Substitutions in a minibinder against a YdeN-like protein

The binder covers a surface of the YdeN-like protein made of helices and neighbouring loops, where hydrophobic side chains lie among polar and charged ones.

Target sequence: MKVFIIHGTNGNSKENWFPWLKEELEKTNIETIVPDFPTGDMQSLSSWLESFQPYIGRIDGDCIFVGHSLGPAFILSVLEQIDTRIRAAFLVAPFVSKLGIEQFDKSNKTFVEKEFNWEKIKTNCTDFTVYASDNDPYVSLERSRFVADHTDAKFKVVHGAGHFNAAAGYTKFKQLLEDIKSALQ

Starting 67-residue minibinder: RRYVILRNGDVEFEYSDDGRRRRYSIRSGEFVVDADEDPEEAVLLVFSLRSALNRAGIEYEFRSIED

Predicted starting complex, target first:
Amino acid sequence: MKVFIIHGTNGNSKENWFPWLKEELEKTNIETIVPDFPTGDMQSLSSWLESFQPYIGRIDGDCIFVGHSLGPAFILSVLEQIDTRIRAAFLVAPFVSKLGIEQFDKSNKTFVEKEFNWEKIKTNCTDFTVYASDNDPYVSLERSRFVADHTDAKFKVVHGAGHFNAAAGYTKFKQLLEDIKSALQ
Amino acid sequence: RRYVILRNGDVEFEYSDDGRRRRYSIRSGEFVVDADEDPEEAVLLVFSLRSALNRAGIEYEFRSIED
Repeated sequence: MKVFIIHGTNGNSKENWFPWLKEELEKTNIETIVPDFPTGDMQSLSSWLESFQPYIGRIDGDCIFVGHSLGPAFILSVLEQIDTRIRAAFLVAPFVSKLGIEQFDKSNKTFVEKEFNWEKIKTNCTDFTVYASDNDPYVSLERSRFVADHTDAKFKVVHGAGHFNAAAGYTKFKQLLEDIKSALQ
Repeated sequence: RRYVILRNGDVEFEYSDDGRRRRYSIRSGEFVVDADEDPEEAVLLVFSLRSALNRAGIEYEFRSIED
């Protein structure tokens, strides 16, 4: 069993709840991998897929994906390309569209300004959970609902969670940990 | 940039590009993908090919070469 945690736009492996979740999962002997993807001018779907290529042989039925913000769009792009089913995916504040914020939209373009093969995605994962905040300053609830609808996900609204980032107090995310543990049973 | 995949076995696979399916049938030997015109598509194709090779149990060598 292994878990991948995928950060968002201009993120890294050490931010938000990622280090905490990695530590908690590893306490139960679940290998947890948190890649540092190219950011800034180097942020693109192709650069992230290229960085992720060493992990292709490790994607199987014992794999869980966890993504924050832009990370879910990357996860969906991986899922539409592979020939292997994964165990489950947990998508925190996901979106697959422009946000209406020029700098973010430019950096996110190659990830979200495309059509997704939703049928292939759902073939490769049948257990999606989407978390959305009712006061996210960047990602509206409806943007995350769109992702949940197209993945047939369990849709969970977390009131007052902001963007599920450190600025909103999310250096831990206990509900997510419990939901992951439940999916392993 | 060029991607080179060398393997001992034939494989058929599909990949997704902008919501469309594309099919490839490739034979044993060296397969080269040129990423100059469309780096996004090239990476998608290589990613899907490596996934298909792993599922088929076909061993391969992969190289990413900058020109």

All structures, and all effects on binding, are computed rather than measured. Each variant is made by substitution in the template, the best binder so far.

The binder is altered by V43A, which tightens its predicted grip and is carried forward. In the binder's helix, alanine rests against target Ser46 and Leu49 just as valine does, so the smaller side chain may simply fit more comfortably.

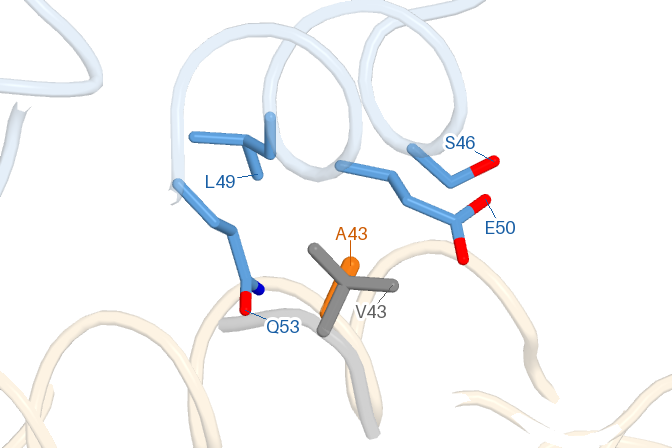
V43A beside target Ser46 and Leu49, with the old side chain gray, the new orange and target residues blue. Here and below, any dashes link polar atoms that lie close in one sampled model; the text follows the consensus of the predictions, so the two can differ.

The D18L variant is predicted to bind less avidly than the template. Leucine cannot replace the loop aspartate's hydrogen bond to the backbone of target Glu115, and binder Gly19 also loses its bond there, suggesting a loosened loop.

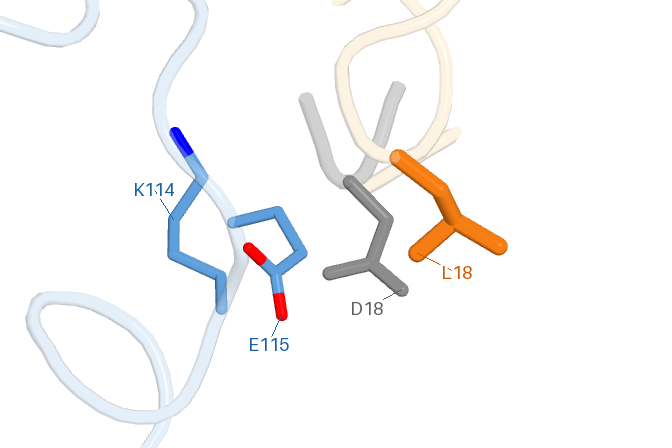
D18L beside target Lys114 and Glu115.

With S16E, S51A and R55L, predicted binding appears greatly diminished. Binder Glu16 keeps most of serine's contacts, but all three positions give up hydrogen bonds to the target backbone, at Glu80 or Asp83. Binder Gly19 and Ser48 lose similar bonds, so the cost may be cumulative.

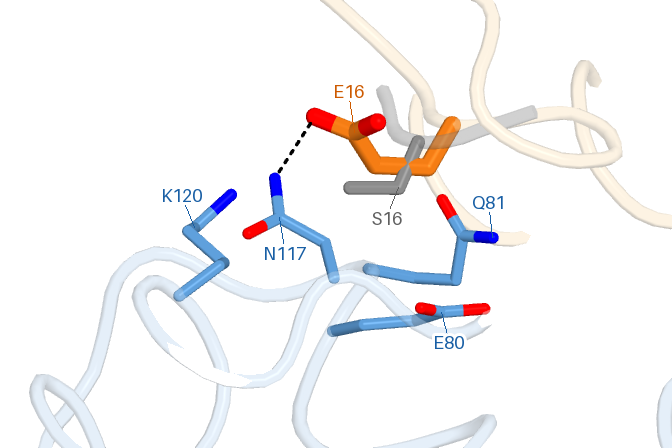
S16E beside target Glu80, Gln81 and Asn117.

Introducing R1Q, E40S and S48A loosens the predicted grip. Neutral glutamine forfeits the salt bridge to target Glu50, serine seems too short for glutamate's hydrogen bonds to target Ser46, and alanine lacks the hydroxyl that bonds to target Gln81.

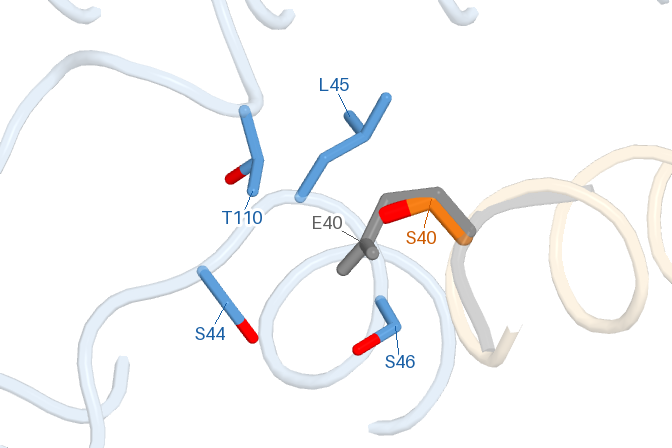
E40S beside target Leu45, Ser46 and Thr110.

The variant with S16V, L44I and S64R is predicted to bind more avidly, and becomes the template. On a binder strand, Arg64 replaces a hydrogen bond to target Glu50 with a salt bridge, while binder Tyr3 also engages that glutamate. Valine, well suited to strands, loses serine's side-chain bonds but still lies against target Glu80 and Asn117. Isoleucine keeps contact with target Gln81 but not Leu49. The new charge pair is a plausible, though not isolated, source of the gain.

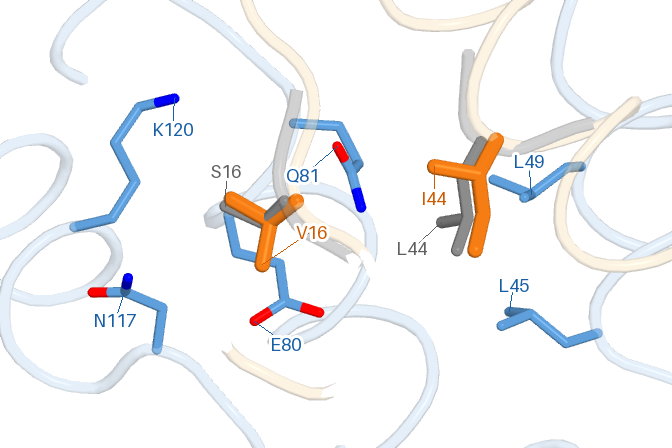
S16V and L44I with target Leu49, Glu80, Gln81 and Asn117.

In the presence of V16R, R50M and S51T, modelled binding appears much weaker. Arginine abandons valine's contacts, including the backbone hydrogen bond to target Gln81, and methionine still touches target Gln53 but no longer bonds to it. Threonine's added packing against target Ile56 and Ile82 apparently cannot compensate.

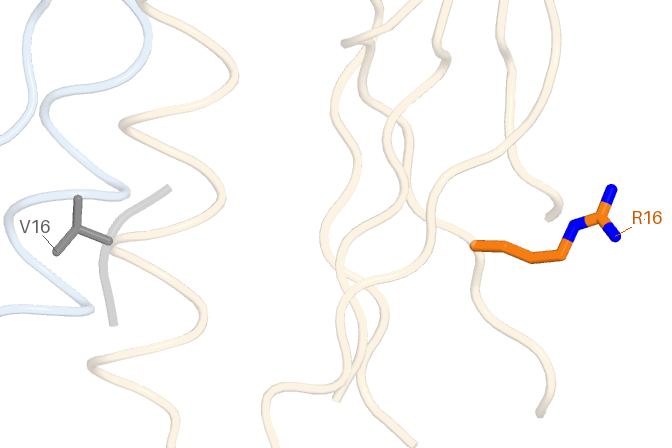
V16R, with the template superimposed on the variant's pose.

The substitution F47Y sharply loosens the predicted grip. Phenylalanine projects from the binder's helix into a largely hydrophobic pocket of target Leu49, Phe52, Ile56, Val78 and Gln81. With tyrosine the binder cannot be placed reliably, perhaps because its hydroxyl would be buried without a partner.

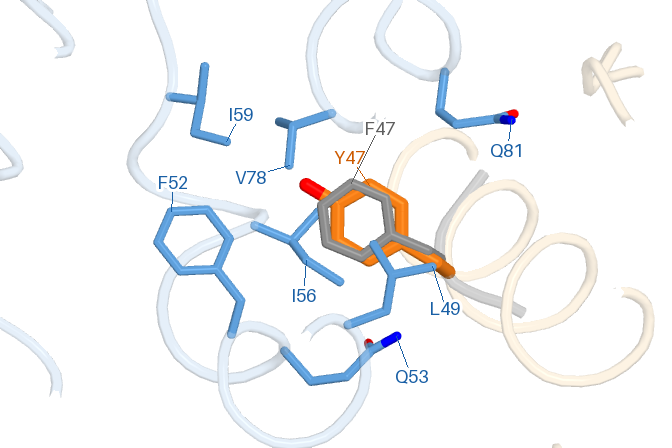
F47Y among target Leu49, Phe52, Ile56 and Val78.

The variant with G19L, E40V and S51H is expected to bind far less avidly. Its position on the target is uncertain, leaving the new contacts unknown. Leucine may distort the loop that meets target Glu115 and Asn117, and valine cannot reproduce glutamate's hydrogen bonds to target Ser46.

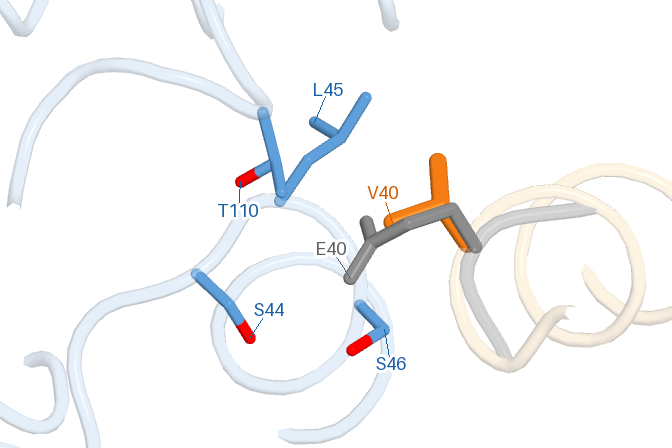
E40V beside target Ser46 and Thr110.

With D18P, F47Y and R50M, computed binding falls steeply. No dependable arrangement of the complex emerges, as with F47Y alone. The tyrosine could suffice to explain this, although the side chains bonding to target Glu115 and Gln53 are also removed.

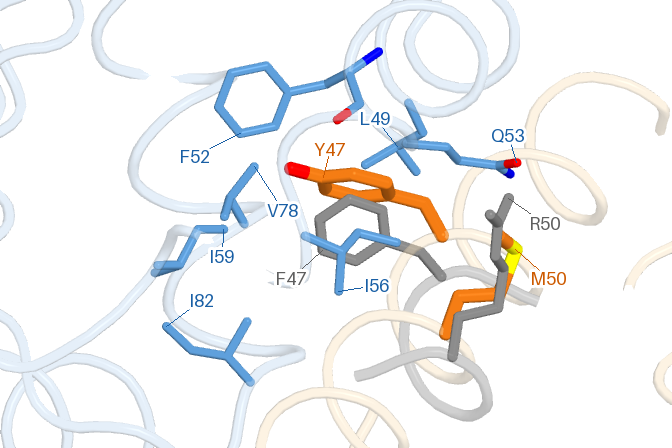
F47Y and R50M, superimposed on the template's pose, near target Phe52, Gln53 and Ile56.

The binder is altered by V16D, I44R and F62Y, and its predicted grip is greatly loosened. Aspartate forms a salt bridge with target Lys120 but loses valine's contacts with target Glu80, Gln81 and Asn117, and binder Asp18 loses its bond to target Glu115. These losses seem to outweigh arginine's hydrogen bond to target Gln81 and tyrosine's packing against target Gln53.

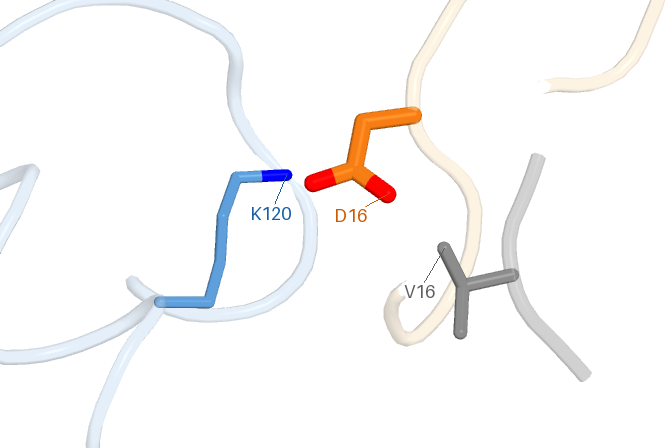
V16D near target Lys120, with the template superimposed on the variant's pose.

The variant with G9A, N54F and F62Y is expected to bind more avidly, and all three are carried forward. Phenylalanine covers target Gly57, which asparagine hardly reaches and whose lack of a side chain leaves room for a ring. Tyrosine turns a glancing contact with target Gln53 into a hydrogen bond. Either could contribute, whereas binder position 9 has no lasting target contact before or after.

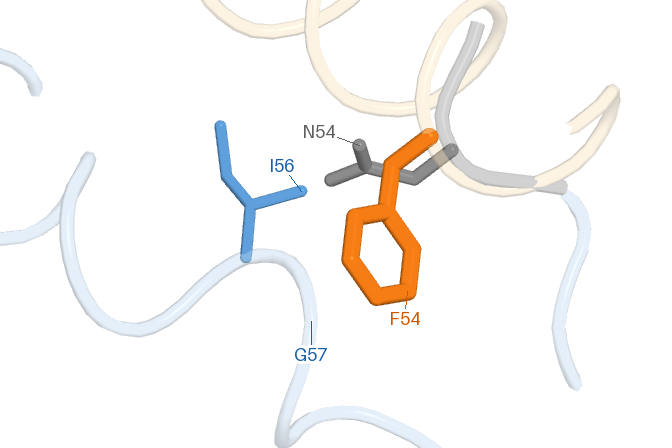
N54F beside target Ile56 and Gly57.

In the presence of G19D, predicted binding appears greatly diminished. Aspartate adds packing against target Glu115 and Phe116, but the main-chain hydrogen bond to Glu115 disappears. Glycine probably permits a loop conformation that larger residues adopt poorly.

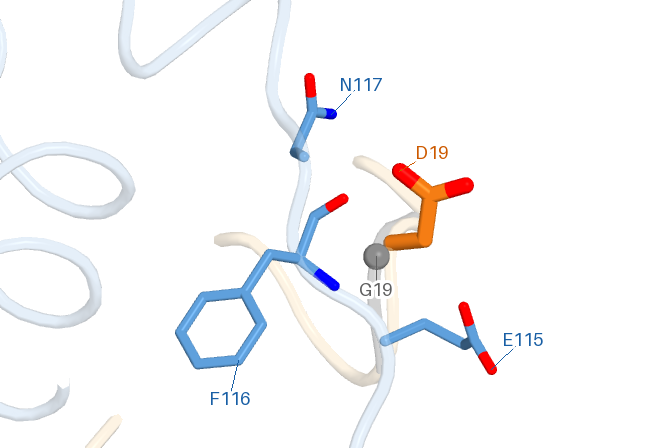
G19D beside target Glu115, Phe116 and Asn117.

Together, F47L, R50K and Y62R severely loosen the predicted grip. They remove the ring from the hydrophobic pocket and replace both side chains that hydrogen-bond to target Gln53. The modelled complex is too uncertain to show what the replacements do.

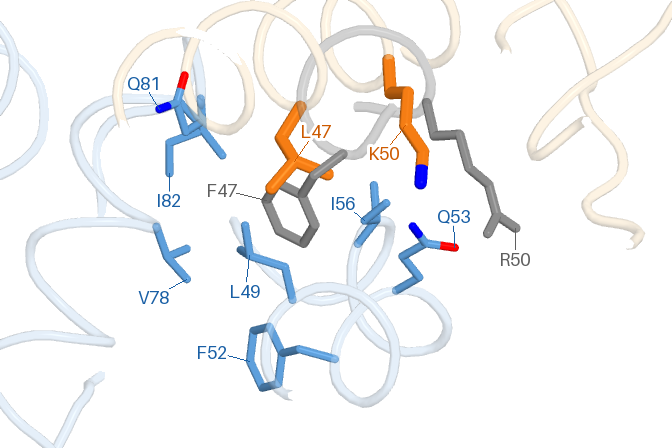
F47L and R50K, superimposed on the template's pose, near target Leu49, Gln53 and Ile56.

The variant with D18N, P39T and I44M is predicted to bind far less avidly. Asparagine preserves the bond to target Glu115, threonine grazes target Ser46 as proline does, and methionine gains contact with target Leu45 and Leu49. These local contacts do not explain the result, though elsewhere binder Arg1 and Tyr3 lose their bonds to target Glu50.

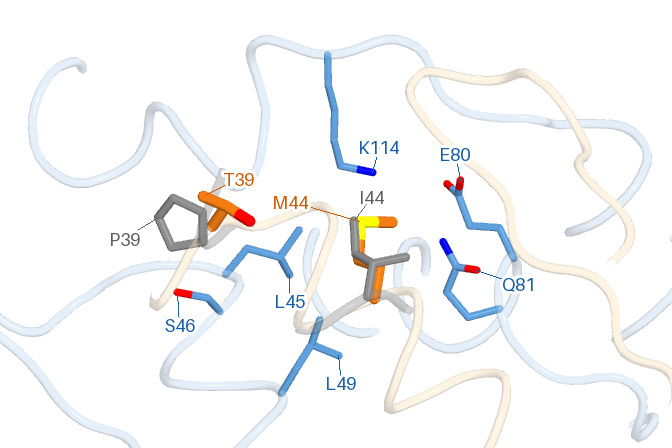
I44M and P39T near target Leu45, Ser46, Leu49 and Gln81.

With R1M, Y15F and D18S, modelled binding appears diminished. Binder positions 1 and 3 release target Glu50, although binder Arg2 supplies a replacement salt bridge. Serine keeps the hydrogen bond to target Glu115 without the packing, and binder position 15 remains peripheral. Binder Asp17 also approaches target Glu80, possibly adding repulsion.

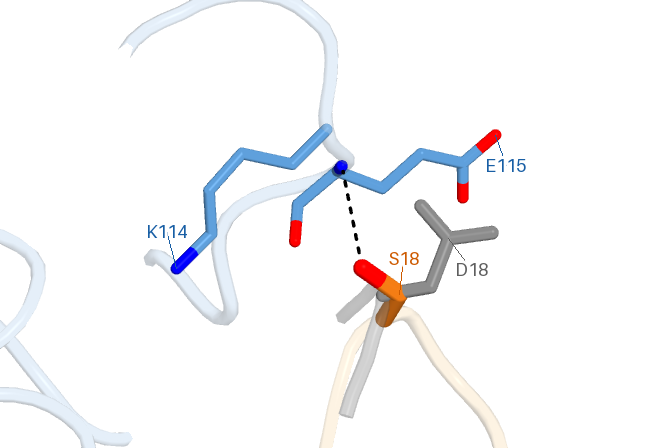
D18S beside target Lys114 and Glu115.

The binder is altered by Y3H, which loosens its predicted grip. Tyrosine lies against target Glu50 and hydrogen-bonds to it, while the shorter histidine makes no stable contact. Binder Arg1 and Tyr62 lose their bonds too, suggesting that Tyr3 helps organize this polar cluster.

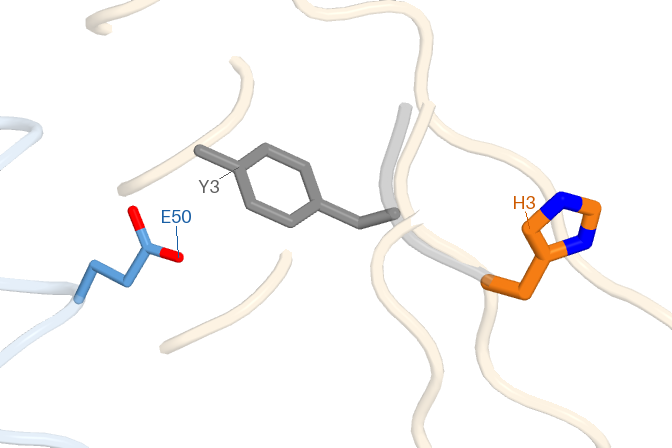
Y3H near target Glu50.

The F47M variant is expected to bind less avidly than the template. Methionine still reaches target Leu49, Ile56 and Val78 and adds Gln81, but loses Phe52 and Gln53. A flexible chain seems to fill this pocket less well than a flat aromatic ring.

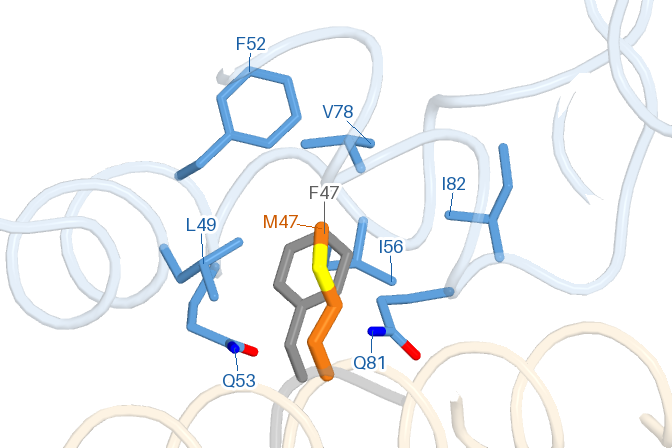
F47M among target Leu49, Phe52, Ile56 and Val78.

In the presence of S48A, predicted binding appears essentially unaffected, and the template is retained. Serine's hydrogen bonds to target Gln81 vanish, so they seem to contribute little. By inference, the earlier loss with R1Q, E40S and S48A owes more to the other two substitutions.

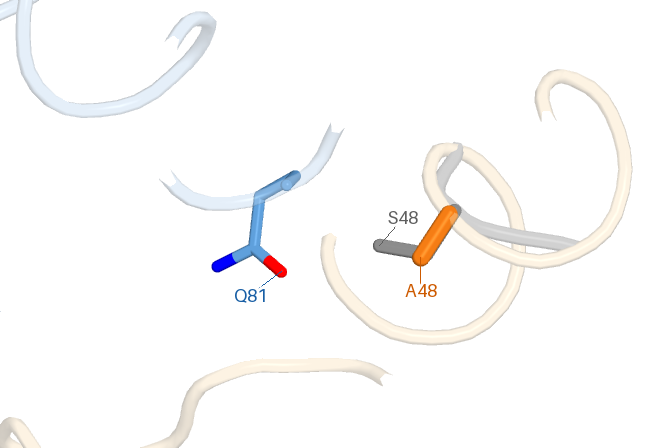
S48A beside target Gln81.

The best design carries G9A, S16V, V43A, L44I, N54F, F62Y and S64R. It is predicted to bind far better than the starting design, through a confidently modelled interface.

Final sequence: RRYVILRNADVEFEYVDDGRRRRYSIRSGEFVVDADEDPEEAAILVFSLRSALFRAGIEYEYRRIED

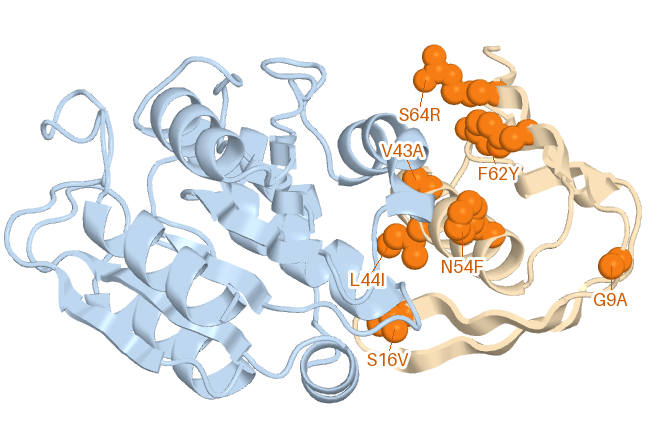
The final complex, with the target pale blue, the binder pale orange and substituted side chains as orange spheres.

The predictions favor a binder helix that places Phe47 in the pocket of target Leu49, Phe52, Ile56 and Val78, with a small Ala43 nearby. They also favor a loop in which binder Asp18 and Gly19 bond to the backbone of target Glu115, and binder Tyr3 joining Arg1 and Arg64 around target Glu50. Support for those arginines comes only from combined substitutions, as it does for binder Val16 against target Glu80 and Asn117, binder Glu40 at target Ser46, binder Phe54 over target Gly57, and binder Arg50 and Tyr62 at target Gln53. On the binder, the predictions argue against a hydroxyl or a nonaromatic side chain at position 47, replacement of Gly19, leucine at 18, histidine at 3 and, more tentatively, a charge at 16.